The target is an FeS cluster biogenesis domain-containing protein from Thermoactinomycetaceae.

Target sequence: MQVLISKEAEQAIQRKIPQESPAVLRLSATDDGCGCGATVLYEFNWDYPRPEDVQIPFYGFTLVYDPDSEVYFDPRVKIDYDPSRDSFTVHSDGQIYLMNIRL

Starting minibinder sequence: QSPKERFLGQDLDLSKKMIEEIPELWNELIDEYPELQDYKPKNSPQRLFQGLINAQQKGDKATAEALFAELKEFVAAAQ

Modelled complex:
């Protein structure tokens, strides 16, 4: 899985890094649904590293994902930031996974 | 009209326009009612919103309508 982070998103993430270290930025997907009837739960948040994580280094932080999550994403995942809403969008060319996520 | 009234008056549609308009209204709502961003409960408003977006993209109208109705209940109760 390739993850492309916009310059604006990268800079916003760098400003939001938690003081506790090591912290990694986790992108995850699970097929356990919630009581709302959704089939896949996507998440984008700070977390602790786990032994099986795939690591993607960026300037000042590391993005991780669990290998089992990869099946729920397209091969190219993009992360963008809207400074007017202080929020992120996680998407591919054909699908939006998360919208209006604040770290 | 307030952001709450505009959101509650929306009819769900599977068009791309509704996917764009609902997220804009959601942003206005979470600015006014920050508690709608709570992600911890399984049936939280934020999880319902993300599920609605996913159902809309899949064209799953029945799921999208159910999630939107449930989300409207949280929006109506927000203070």
């Amino acid at each position: 899985m390739q993850v492309l982070i916009s310059k604006e998103a990268e800079q916003a993430i760098q400003r939001k890094i938690p003081q506790e270290s090591p912290a990694v930025l986790r992108l995850s997907a699970t097929d356990d649904g919630c009581g709302c009837g959704a089939t896949v739960l996507y998440e984008f948040n700070w977390d602790y590293p786990r032994p099986e994580d795939v690591q993607i280094p960026f300037y000042g932080f590391t993005l991780v994902y669990d290998p089992d999550s990869e099946v729920y994403f397209d091969p190219r995942v993009k992360i963008d930031y809207d400074p007017s809403r202080d929020s992120f969008t996680v998407h591919s060319d054909g699908q939006i996974y998360l919208m209006n996520i604040r770290l | 009209q307030s952001p709450k009234e505009r959101f509650l008056g929306q009819d769900l549609d599977l068009s791309k326009k509704m996917i764009e308009e609902i997220p804009e209204l959601w942003n206005e709502l979470i600015d006014e009612y920050p508690e709608l961003q709570d992600y911890k409960p399984k049936n939280s408003p934020q999880r319902l919103f993300q599920g609605l977006i996913n159902a809309q993209q899949k064209g799953d109208k029945a799921t999208a309508e159910a999630l939107f109705a449930e989300l409207k209940e949280f929006v109506a109760a927000a203070q």

Every structure and every change in binding you hear about is a computed prediction, with no measurement behind it.

We begin by swapping the binder's asparagine 27 to glutamine, in helix 2, and the candidate ranks about the same as the start. The amide gains a little reach, but neither design settles reliably on the target, so we have no contacts to compare. The starting design remains the current lead.

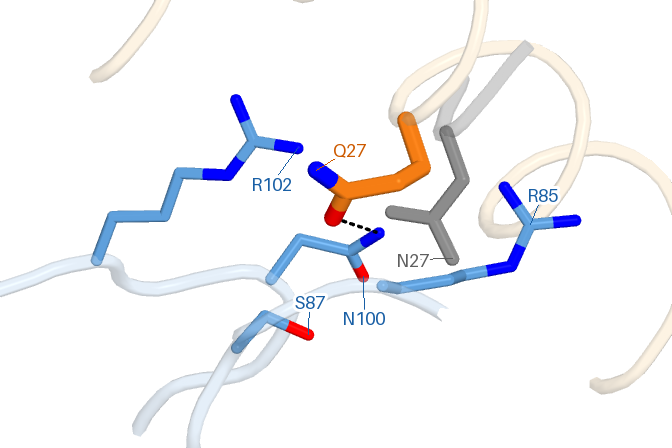
Asparagine 27 to glutamine near target Arg85 and Asn100, with the old side chain gray, the new one orange and target residues blue. In every panel, a dashed line is a polar contact in that particular model; the description keeps to bonds found in a majority of the models.

Lysine 42 to glutamine, in a binder loop, is predicted to be harmless. It removes a positive charge, yet the binder's placement stays uncertain, and we keep the lysine.

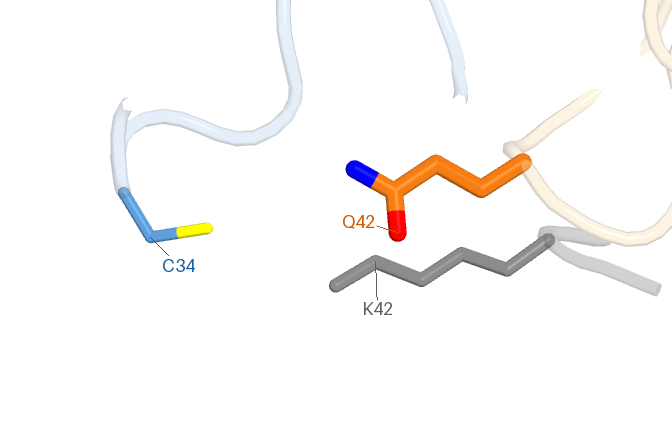
Lysine 42 to glutamine, with target Cys34.

In helix 3, glutamine 50 to asparagine is predicted to boost binding. Where we had no dependable pose, Asn50 now rests against the target's Leu98 and hydrogen-bonds to the backbone of Met99. The shorter amide may have just the reach to meet this strand while letting the helix lie close. This candidate becomes the current lead.

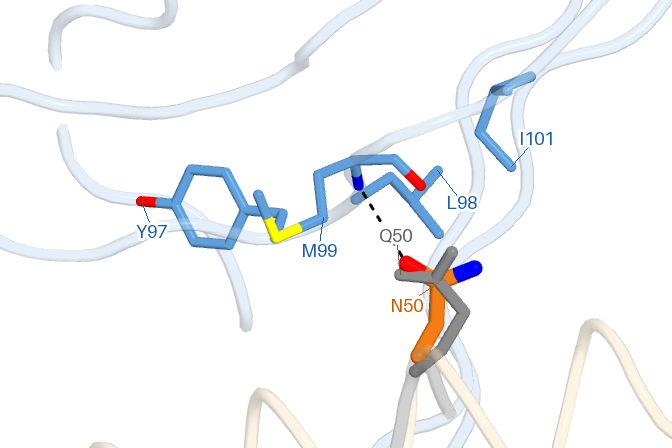
Glutamine 50 to asparagine, with target Leu98 and Met99.

Aspartate 31 to tyrosine, in helix 2, gives a far poorer predicted binder. The aspartate only grazes the target's Arg102, yet with tyrosine the pose becomes uncertain again. Lost charge or added bulk could be responsible, though such a faint contact hardly explains so large a drop. We keep the aspartate.

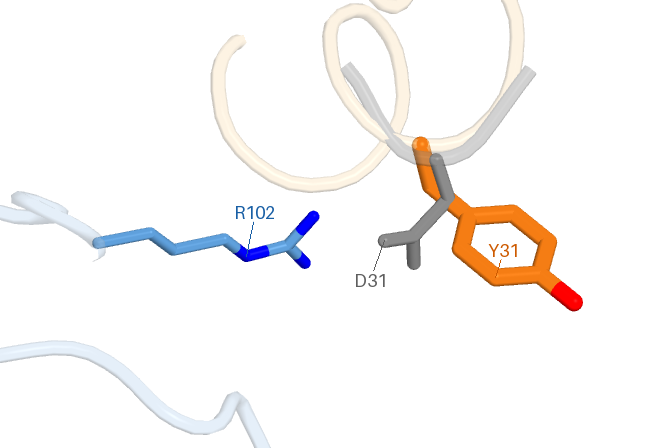
Aspartate 31 to tyrosine, with target Arg102.

Now take tyrosine 39 to threonine, in the loop between helices 2 and 3. The predicted effect is negative. The ring lies against the target's Glu43, whereas threonine hydrogen-bonds to Glu43 and Asn45. New hydrogen bonds need not be a gain, perhaps because their partners must first give up water. The current lead stands.

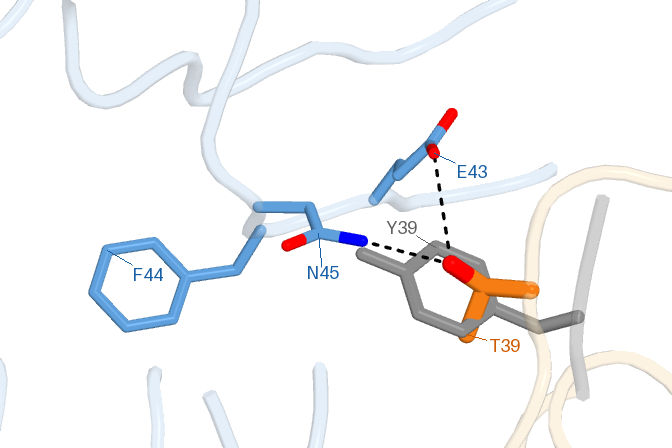
Tyrosine 39 to threonine, with target Glu43 and Asn45.

At the same position, tyrosine 39 to asparagine ranks better. The residue leaves the target's Glu43 for Ile101. Elsewhere, binder Gln37 comes to rest on Asn100, and binder Lys58 hydrogen-bonds to the backbone of Ala38. Since threonine is also small and polar, the benefit probably lies in how asparagine seats this loop by the target's C-terminal end. We carry it forward.

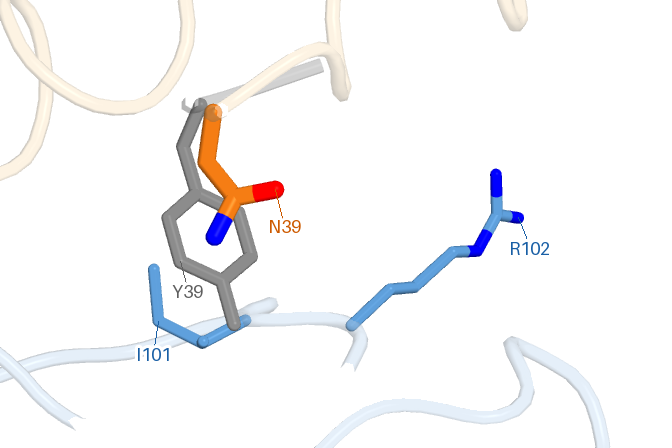
Tyrosine 39 to asparagine, with target Ile101 and Arg102 and the old binder laid onto the new pose.

The next candidate pairs isoleucine 30 to leucine, in helix 2, with glutamine 46 to tyrosine, in helix 3, and is predicted to diminish binding. Residue 30 moves from the target's Asn100 to Arg102. Residue 46 gives up Asn100 and a hydrogen bond to the Met99 backbone, instead touching Ile101 and bonding to the Phe44 backbone.

Helix 2 finds new polar contacts, with binder Glu24 replacing Asp31 as the salt-bridge partner of target Arg85, while binder Gln37 loses Asn100 and Arg102. We cannot tell which swap is responsible, and neither is kept.

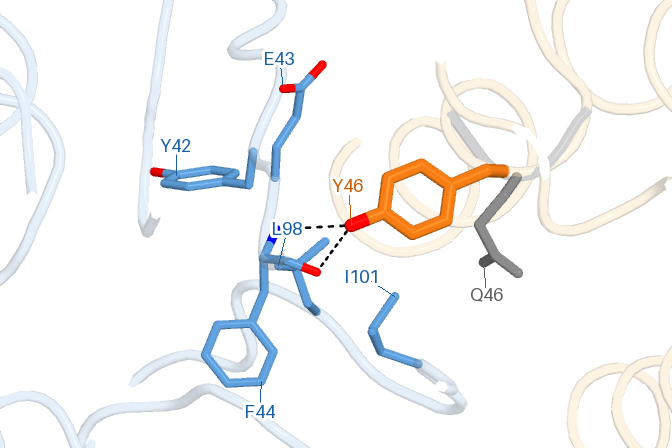
Glutamine 46 to tyrosine, with target Phe44 and Ile101 and the old binder laid onto the new pose.

Glycine 51 to arginine, in helix 3, is predicted to be helpful. Glycine has no lasting contact with the target, but arginine reaches Leu41, and binder Asn39 gains a hydrogen bond to the Arg102 backbone. Arginine's hydrocarbon stem can cover a leucine, and replacing glycine may also steady the helix. This is now the current lead.

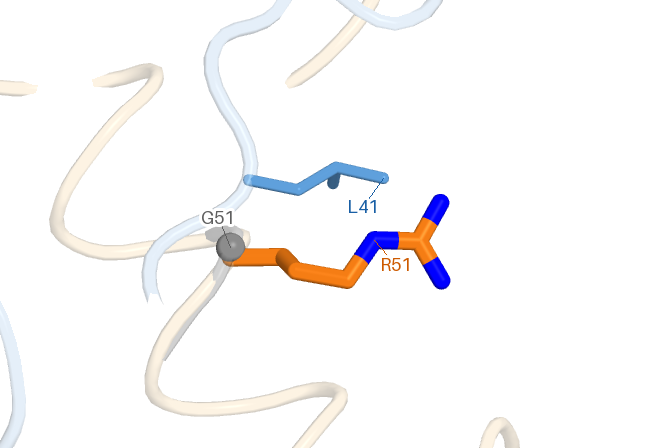
Glycine 51 to arginine, with target Leu41.

With aspartate 31 to glutamine, the design ranks worse. In the current lead, Asp31 forms a salt bridge with the target's Arg85. Neutral glutamine finds no stable partner, and binder Asn39 loses its backbone hydrogen bond too. Taken with the tyrosine result, this suggests that the negative charge matters, and Asp31 stays.

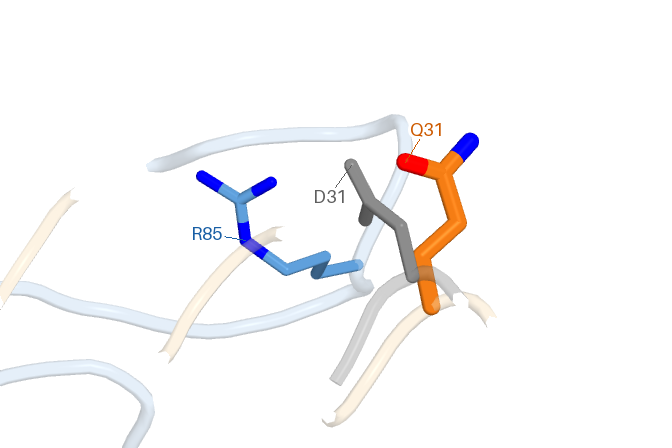
Aspartate 31 to glutamine, with target Arg85.

For isoleucine 30 to methionine, the predicted effect is strongly negative. Isoleucine nestles against the target's Arg85 and Asn100, while methionine lies on Arg102 and the whole binder shifts. Binder Asp31 trades Arg85 for Arg102, Glu24 takes over Arg85, and Gln37 lets go of Asn100. The rearrangement resembles the one in the leucine-containing candidate, so isoleucine's compact, beta-branched shape may hold helix 2 in position. We retain it.

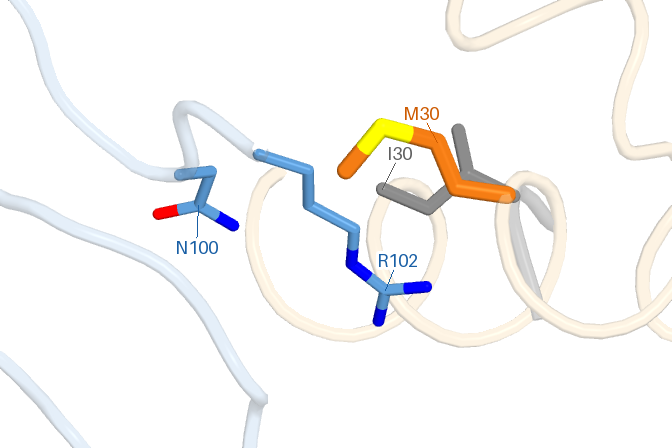
Isoleucine 30 to methionine, with target Asn100 and Arg102 and the old binder laid onto the new pose.

Back in the loop, glutamine 37 to arginine is predicted to be harmful. Glutamine lies against the target's Asn100 and Arg102, hydrogen-bonding to the backbone of the former and also to the latter. Arginine still touches Arg102, but forfeits those bonds and puts like charges together, which probably costs it. Binder Ile30 also slips off Arg85. The swap is dropped.

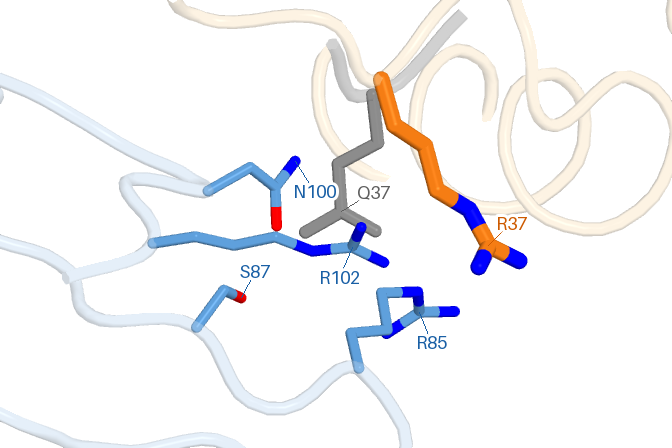
Glutamine 37 to arginine, with target Asn100 and Arg102.

Combining glutamine 37 to alanine with glutamine 46 to methionine ranks far worse. Alanine no longer holds the target at all. Methionine lies on target Asn100 and Ile101, but lacks glutamine's hydrogen bonds to Asn100 and the Met99 backbone. The pose moves, and binder Asn54 loses its bond to the Ile96 backbone. Removing both amides plausibly unfastens the interface, though we cannot divide the blame. Both glutamines stay.

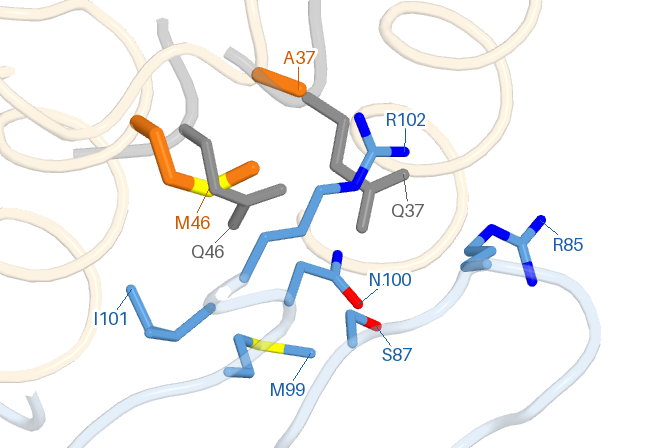
Glutamine 37 to alanine and glutamine 46 to methionine, with target Met99, Asn100, Ile101 and Arg102.

Asparagine 50 to tyrosine is predicted to diminish binding sharply. Asparagine fits against the target's Leu98 and Met99 and bonds to the Met99 backbone, whereas tyrosine leaves us without a trustworthy pose. So did the original glutamine, which suggests there is room only for a short side chain. The current lead is unchanged.

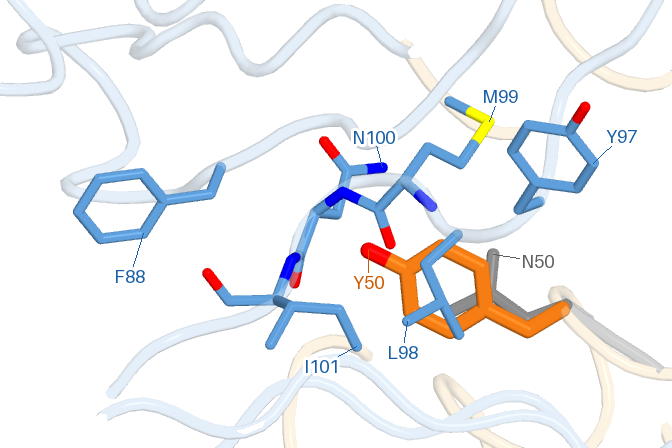
Asparagine 50 to tyrosine, with target Leu98 and Met99 and the variant laid onto the earlier design's pose.

Asparagine 27 to arginine makes a poorer predicted binder. Asn27 now touches the target's Arg85 and hydrogen-bonds to Asn100. Arginine keeps the touch but loses the bond, and it likely suffers repulsion from Arg85. Binder Gln37 also stops resting on Asn100. We stay with asparagine.

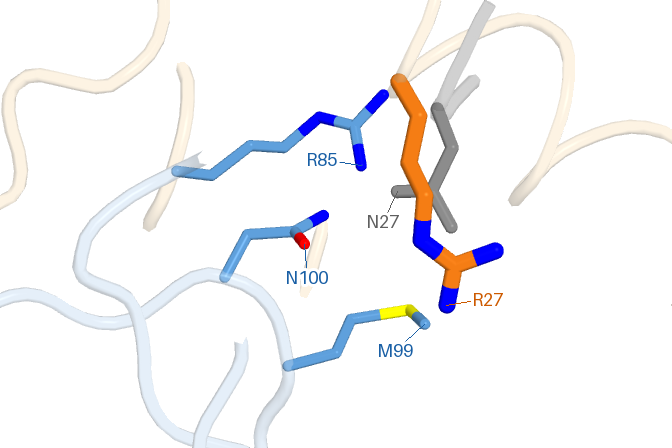
Asparagine 27 to arginine, with target Arg85 and Asn100.

Earlier in helix 2, proline 23 to methionine has a positive predicted effect. Proline contacts the target's Met99, and the longer, flexible methionine covers Ile96 as well. That extra hydrophobic contact seems to outweigh the loss of binder Asn54's hydrogen bond to the Ile96 backbone. Met23 joins the current lead.

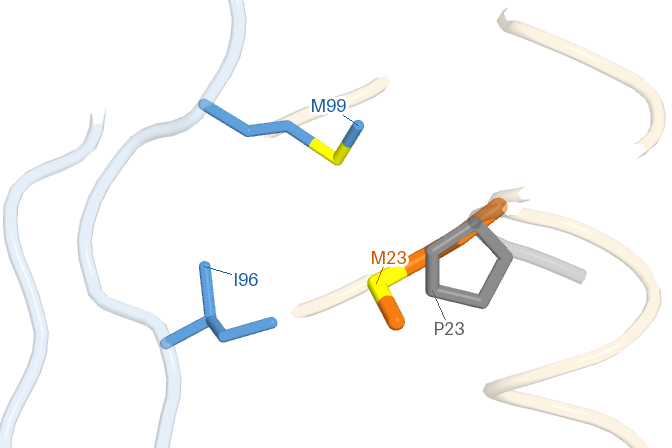
Proline 23 to methionine, with target Ile96 and Met99.

Lysine 40 to glutamate, in the loop, together with glutamine 57 to methionine, in helix 3, is predicted to be very harmful. Residue 40 has no persistent target contact in either form. Methionine still lies on target Gln95 and Ile96, but cannot make glutamine's hydrogen bond to the Ile96 backbone. Binder Arg51 and Asn54 also come off Leu41 and Tyr42, and Gln37 loses a bond to the Arg85 backbone. Either the missing amide or the reversed charge could be at fault, and neither swap is kept.

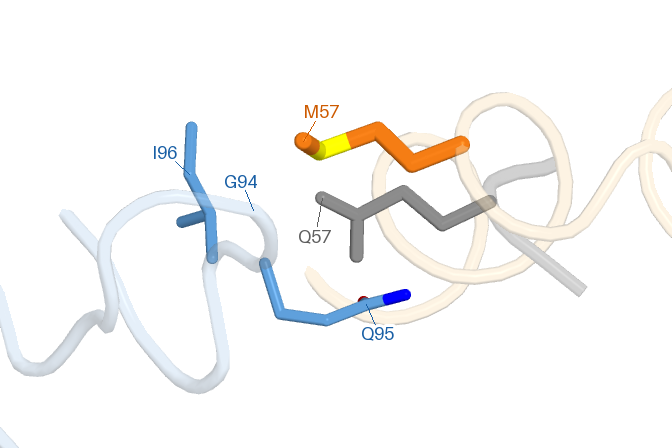
Glutamine 57 to methionine, with target Gln95 and Ile96.

Arginine 47 to methionine, in helix 3, along with alanine 76 to glutamate, in helix 4, yields a better predicted binder. Residue 47 exchanges a salt bridge with target Glu43 for hydrophobic contact with Leu98, and binder Lys42 settles on Leu41. Residue 76 has no regular target contact before or after. Covering Leu98 is a plausible explanation, but the swaps are never tried separately. Both enter the current lead.

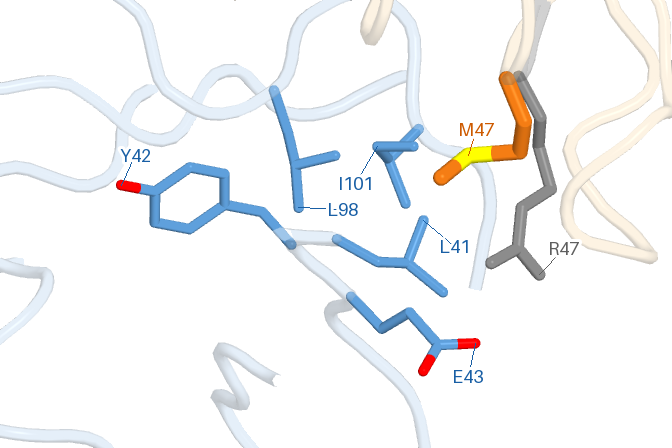
Arginine 47 to methionine, with target Glu43 and Leu98.

That design is the best overall, ranking far better than the start and with a confidently predicted interface. It carries Met23, Asn39, Met47, Asn50, Arg51 and Glu76.

Final sequence: QSPKERFLGQDLDLSKKMIEEIMELWNELIDEYPELQDNKPKNSPQMLFNRLINAQQKGDKATAEALFAELKEFVEAAQ

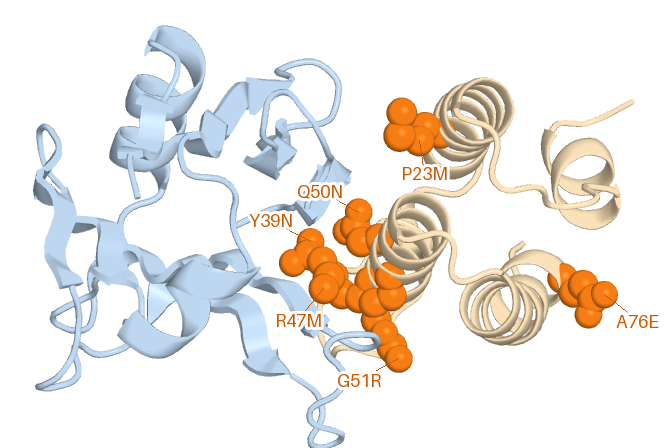
The whole final complex, with the target pale blue, the binder pale orange and side chains that differ from the start as orange spheres.

So what does this target want? The predictions favor binder amides along its C-terminal stretch, from Ile96 to Arg102, where the backbone offers hydrogen bonds. Short Asn50 meets Met99, Gln37 holds Asn100 and Arg102, Asn39 reaches Ile101 and Arg102, and Asn27 bonds to Asn100. Gln46 and Gln57 fit the same pattern, although they were only changed in paired swaps.

Around these, the predictions favor nonpolar cover: binder Met23 over target Ile96 and Met99, Phe49 on Met99, the long Arg51 on Leu41 and, less certainly, Met47 on Leu98. Beside the target's Arg85, they favor branched Ile30 and negatively charged Asp31.

They argue against positive charges at binder positions 27 and 37, which face target arginines, and against a larger side chain at 50, a neutral one at 31, methionine at 30 or threonine at 39. Above all, they favor adding hydrophobic contact while leaving the key hydrogen-bonding amides in place.